# Changing a minibinder against an archaeal DNA repair protein

The target is methylated-DNA--protein-cysteine methyltransferase from Archaea.

Target sequence: MTDTDIIFSPALDCYLELIYNSGLSSIRFIRCKDKMIHKRTFNTTVELEEYFRGERTEFSCEVDLSNLSDFVRRVLEETRKIKYGTVVTYSDLSRRIGSNAVRAVGGALGRNPVPIIIPCHRVVAKNGIGGYSCGVDMKIKLLELERKHLSNNL

Starting binder sequence: MSEEEVFKAVDKLDEELERRLEEIESEEEFYRVFLELVRKYGLSPNGEPTQFVYESFLEEFRERMRQ

All structures and binding outcomes here are computed predictions, and none was measured in an experiment.

## 1. What happens when the binder takes Glu18Asp and Pro49Phe together?

The pair brings a predicted loss, and the model cannot place the variant with confidence. In the starting design, the current lead, Glu18 on helix 1 forms a salt bridge with the target's Arg103, while Pro49 on helix 3 rests against the target's Phe71. Aspartate may be too short, or phenylalanine too bulky, but their effects cannot be separated.

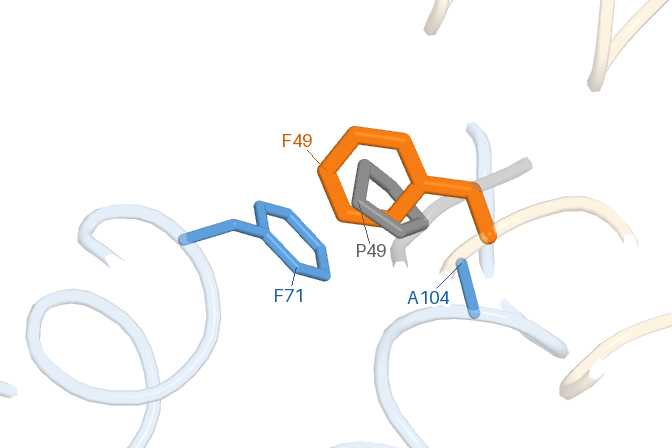
Pro49Phe near the target's Phe71 and Ala104, with the old side chain gray, the new one orange and target residues blue. The close-ups each come from a single predicted structure, whose polar contacts are dashed; the text goes by what most predictions agree on, which may be fewer bonds.

## 2. How does the binder respond to Phe52Met?

This design is expected to be a weaker binder, with an uncertain pose. Phe52, on helix 3, packs against the target's Phe71, Val72, Ala104, Gly107, Ala108 and Arg111. Small residues such as glycine and alanine leave room for a broad ring, which flexible methionine probably replaces poorly.

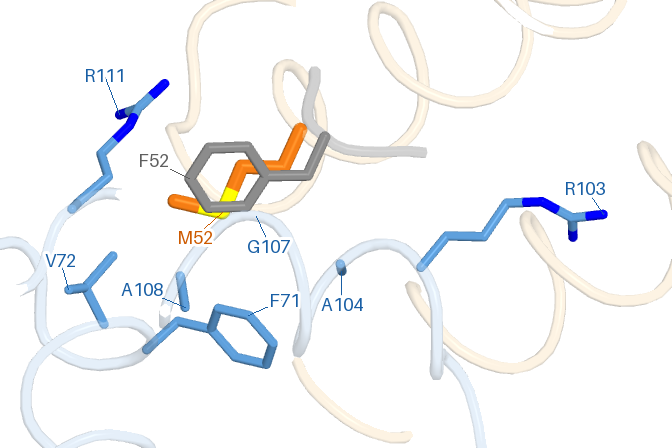
Phe52Met among the target's Phe71, Val72, Ala104, Gly107, Ala108 and Arg111.

## 3. What does Phe57Tyr do?

Predicted binding stays about level, so the lead is unchanged. The binder's Phe57, on helix 3, lies against the target's Arg103. Tyrosine keeps that packing and adds a hydrogen bond, but the binder's Asp14 and Glu18 lose their salt bridges to the same arginine. The exchange may simply cancel out.

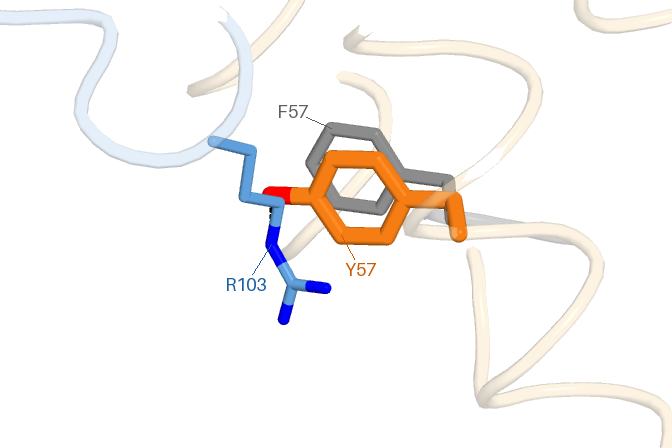
Phe57Tyr beside the target's Arg103.

## 4. How does Phe52Leu compare with the current lead?

A loss is predicted, and no reliable pose emerges. Leucine is hydrophobic, but it is branched and smaller than the ring that spans the target's surface from Phe71 to Arg111. Together with the methionine result, this suggests that shape matters here as well as oiliness.

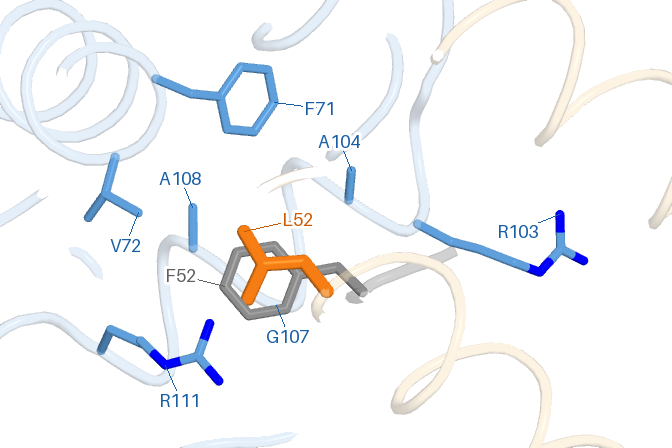
Phe52Leu with the target's Phe71, Val72, Ala104, Gly107, Ala108 and Arg111.

## 5. What comes of Ser56Asp?

The design is expected to bind about as well as the lead, and is not kept. On helix 3, serine's hydrogen bond to the target's Arg103 becomes a salt bridge, packing there persists, and the binder's Val53 settles against the target's Ala104. With several binder acids already around Arg103, another may add little.

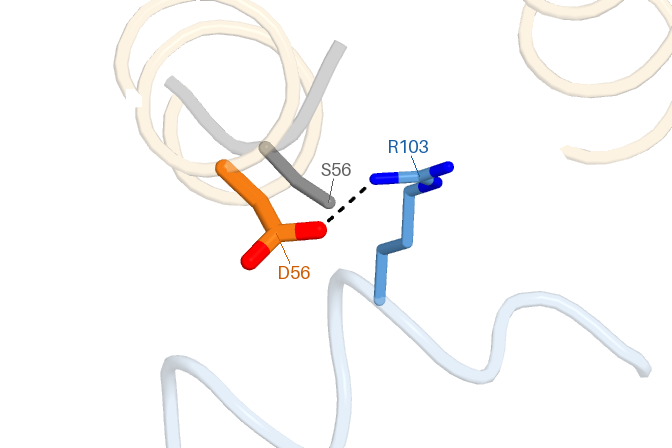
Ser56Asp next to the target's Arg103.

## 6. What is the effect of Pro49Met?

It gives a predicted gain, and this design becomes the current lead. Where proline packed only against the target's Phe71, methionine also reaches Ala104, and the binder's Phe7 picks up contact with the target's Gly98. A longer, flexible side chain plausibly covers more of the nonpolar patch that Phe52 also uses.

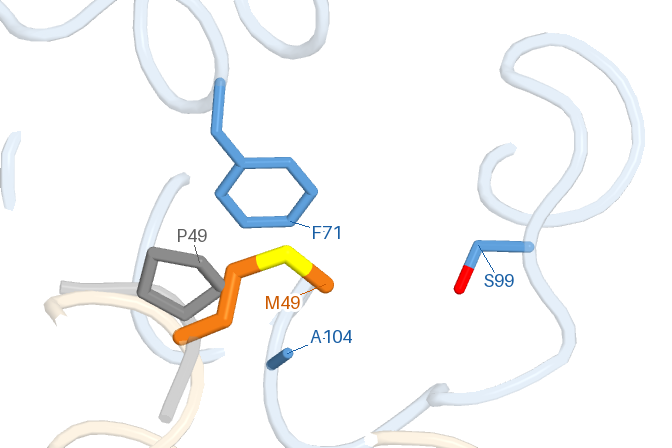
Pro49Met with the target's Phe71, Ser99 and Ala104.

## 7. How do Val10Ala and Asp14Asn fare as a pair?

The variant is expected to be a much weaker binder, and its placement is doubtful. In the current lead these helix 1 residues only graze the target: Val10 at Ala101, and Asp14 at Ala101, Val102 and Arg103. Such light contacts hardly explain the result. Losing a negative charge near Arg103 could matter, but neither change is tested alone.

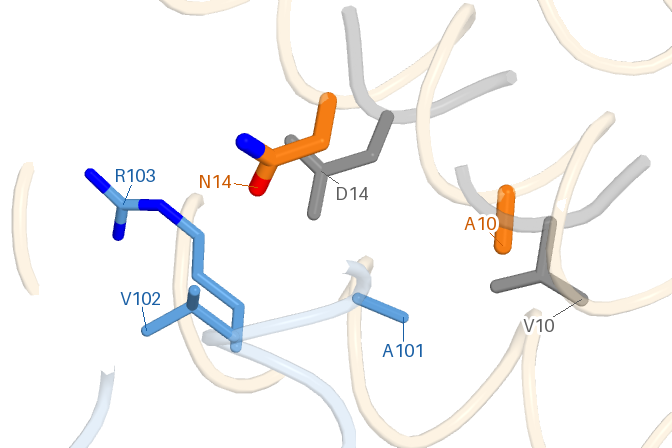
Val10Ala and Asp14Asn near the target's Ala101, Val102 and Arg103.

## 8. What follows from Glu48Asn?

A large predicted loss follows, leaving no trustworthy pose. The binder's Glu48, on helix 3, hydrogen-bonds to Ser69 in a target loop. Asparagine can make hydrogen bonds too, but it is shorter and neutral, so glutamate's reach or charge may be what counts.

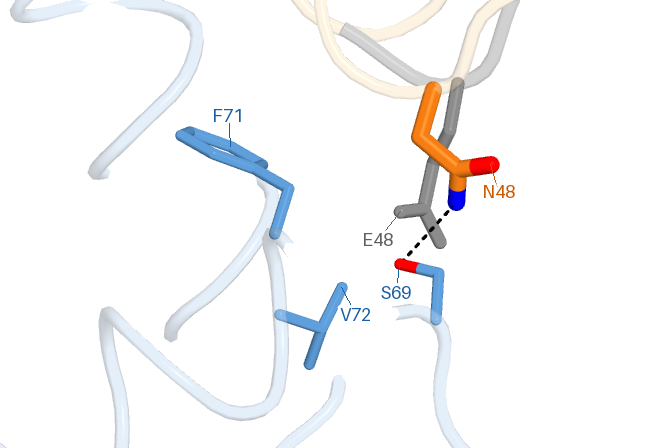
Glu48Asn near the target's Ser69, Phe71 and Val72.

## 9. Where does Phe52Gln leave the binder?

Predicted binding falls sharply, and the model is unsure where the binder sits. Glutamine puts a polar amide where the ring met the target's Phe71, Val72 and their neighbours. This largely nonpolar patch probably offers little to repay an amide for giving up water.

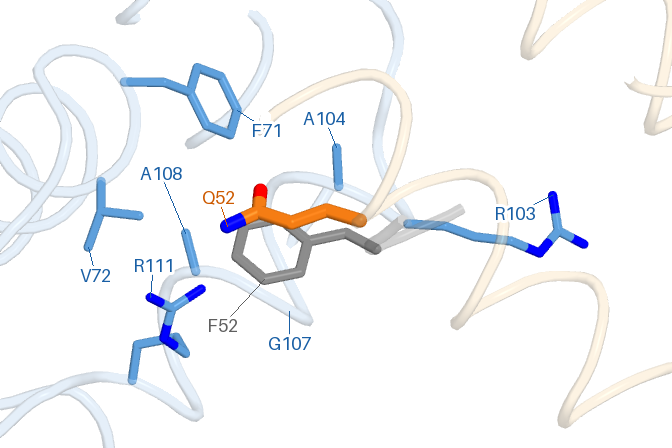
Phe52Gln facing the target's Phe71, Val72, Ala104, Gly107, Ala108 and Arg111.

## 10. What if the binder carries Glu60Arg?

It is expected to be a far weaker binder, with no dependable pose. Glu60, on helix 3, forms a salt bridge with the target's Arg103. Reversing the charge removes that pairing and likely sets two positive groups against each other.

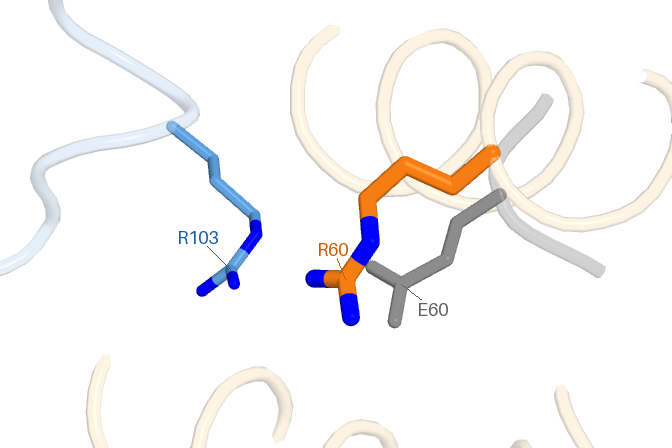
Glu60Arg beside the target's Arg103.

## 11. What does Phe7Asp do to the design?

The result is expected to be a stronger binder and takes over as the current lead, with Met49 retained. Phe7, on helix 1, packed against the target's Phe71, Gly98 and Ser99. Aspartate keeps only the Ser99 packing, but hydrogen-bonds to that serine and to the backbone of the target's Asn100. This loop seems to suit a small hydrogen-bond acceptor better than a ring.

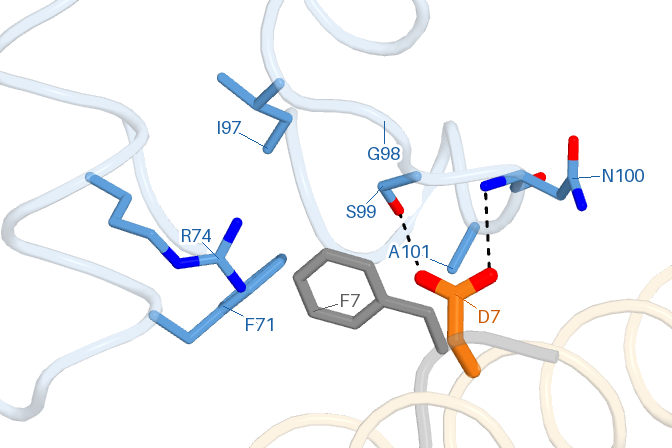
Phe7Asp with the target's Phe71, Arg74, Ser99 and Asn100.

## 12. How does Phe52Lys turn out?

The predicted loss is large, and the binding arrangement cannot be trusted. Lysine would replace the ring's broad packing with a thin chain, bringing a positive charge onto a mostly nonpolar surface beside the target's Arg111. Both features are probably unfavorable.

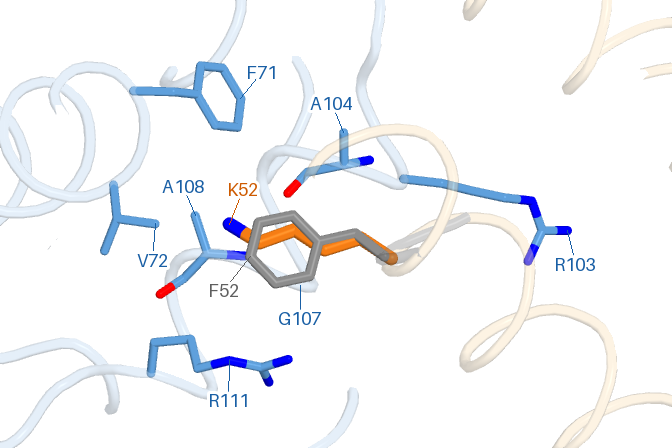
Phe52Lys, laid onto the earlier design's pose, among the target's Phe71, Val72, Ala104, Gly107, Ala108 and Arg111.

## 13. What difference does Glu18Gln make?

It brings a steep predicted loss. Glutamine still reaches the target's Arg103, but the salt bridge becomes a neutral hydrogen bond. Because the two side chains are nearly the same size, the negative charge is the likely reason glutamate does better.

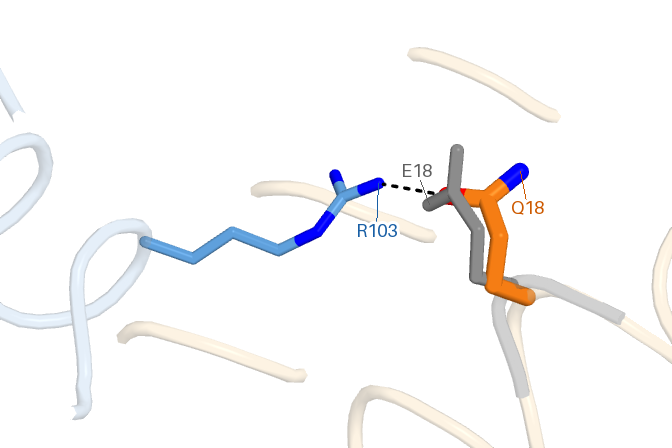
Glu18Gln next to the target's Arg103.

## 14. How does the binder take Val53Thr?

This design is expected to be a much weaker binder. On helix 3, valine and threonine alike only brush the target's Arg103 and Ala104, so the contacts do not account for the drop. One possibility is that a hydroxyl is unwelcome so close to the nonpolar core of the interface.

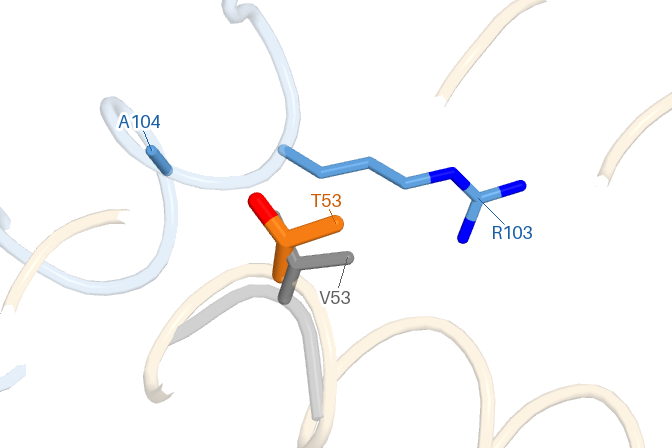
Val53Thr near the target's Arg103 and Ala104.

## 15. What results from combining Phe52His and Phe57Thr?

Together they give a large predicted loss, and the model finds no convincing pose. Histidine offers a smaller, more polar ring to the patch around the target's Phe71, while threonine removes the ring that lay against the target's Arg103. Earlier designs cast suspicion on position 52, but this pair cannot assign the blame.

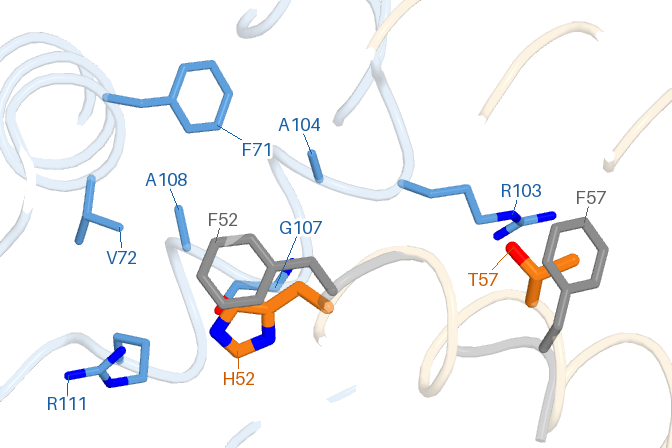
Phe52His and Phe57Thr with the target's Phe71, Val72, Arg103, Ala104 and Arg111.

## 16. What happens with Asp11Ser and Ser44Asp?

A gain is predicted, and both changes join Met49 and Asp7 in the new current lead. In the previous lead, Asp11 on helix 1 only packed against the target's Asn100. Serine keeps that contact and adds a hydrogen bond to the backbone of Asn100. Position 44, in a binder loop, has no lasting target contact before or after. The new bond is a plausible explanation, though neither change is isolated.

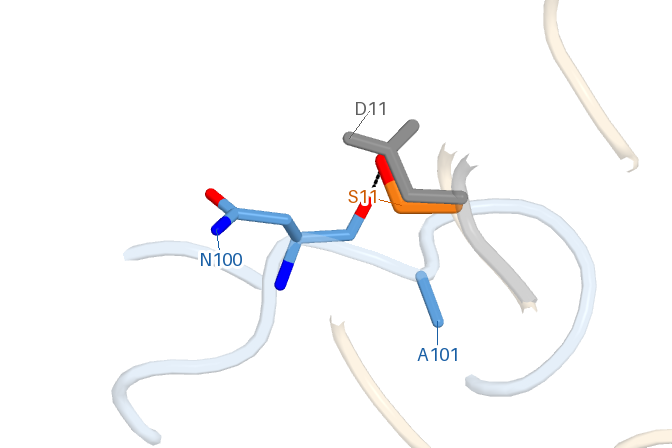
Asp11Ser beside the target's Asn100 and Ala101.

## 17. What is the outcome of Glu48Trp?

The variant is expected to be a weaker binder. Glutamate's hydrogen bond to the target's Ser69 disappears, tryptophan packs against the target's Gly107, Gly110 and Arg111, and the pose shifts. The binder's Glu3 switches its salt bridge from the target's Arg74 to Arg111, while Asp7 leaves the target's Ser99 to hydrogen-bond with Ser69 and pack against Phe71. As with asparagine, losing glutamate's link to Ser69 may unsettle the arrangement.

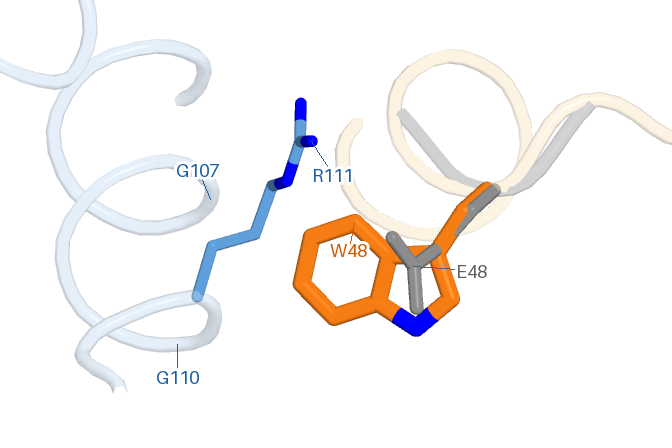
Glu48Trp with the target's Gly107, Gly110 and Arg111, the old binder laid onto the new pose.

## 18. How does Phe52Met fare in the current lead?

It again yields a predicted loss, though this time the contacts can be read. Methionine still packs against the target's Phe71, Ala104, Gly107, Ala108 and Arg111, but no longer against Val72. That supports the inference that the aromatic ring fills this site more completely.

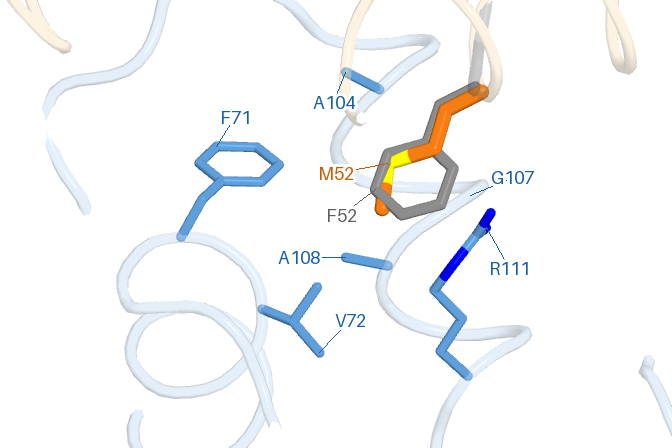
Phe52Met among the target's Phe71, Val72, Ala104, Gly107, Ala108 and Arg111.

## What does this target want from a binder?

The best overall is design 16, carrying Phe7Asp, Asp11Ser, Ser44Asp and Pro49Met. It is expected to be a much stronger binder than the starting design, and its interface is modelled with confidence.

Final binder sequence: MSEEEVDKAVSKLDEELERRLEEIESEEEFYRVFLELVRKYGLDPNGEMTQFVYESFLEEFRERMRQ

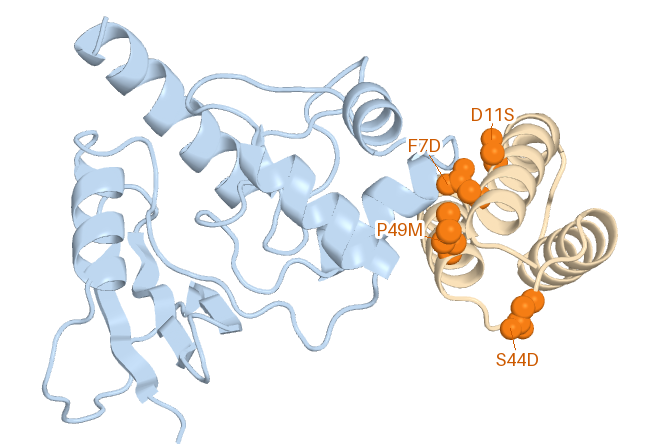
The final complex, with the target pale blue, the binder pale orange and side chains that differ from the start shown as orange spheres.

The predictions favor a nonpolar core on the binder's helix 3. Phe52 covers the target's surface from Phe71 and Val72 across to Arg111, and every replacement tried alone fares worse, whether hydrophobic, polar or charged. Beside it, methionine is preferred to proline at position 49, and valine to threonine at position 53, with both preferred residues packing on the target's Ala104.

Around the target's Arg103, the predictions favor negative charge. The binder's Asp14, Glu18 and Glu60 all form salt bridges to it in the final model, with Ser56 hydrogen-bonding and Phe57 packing alongside. Neutralizing position 18 or reversing position 60 carries a large predicted cost, while an extra acid at 56 or a tyrosine at 57 makes little difference.

At the target's loops, the predictions favor polar partners. The binder's Asp7 hydrogen-bonds to Ser99, and both Asp7 and Ser11 bond to the backbone of Asn100, although the benefit of Ser11 is seen only together with Asp44. Glu48 holds the target's Ser69 and is preferred to both asparagine and tryptophan. Val10 on the target's Ala101 and the salt bridge from Glu3 to the target's Arg74 complete the interface, with their individual worth untested.

The models chiefly argue against giving up the ring at 52, adding polarity to the core, stripping the acids around the target's Arg103, and trading a well-placed hydrogen bond for bulk.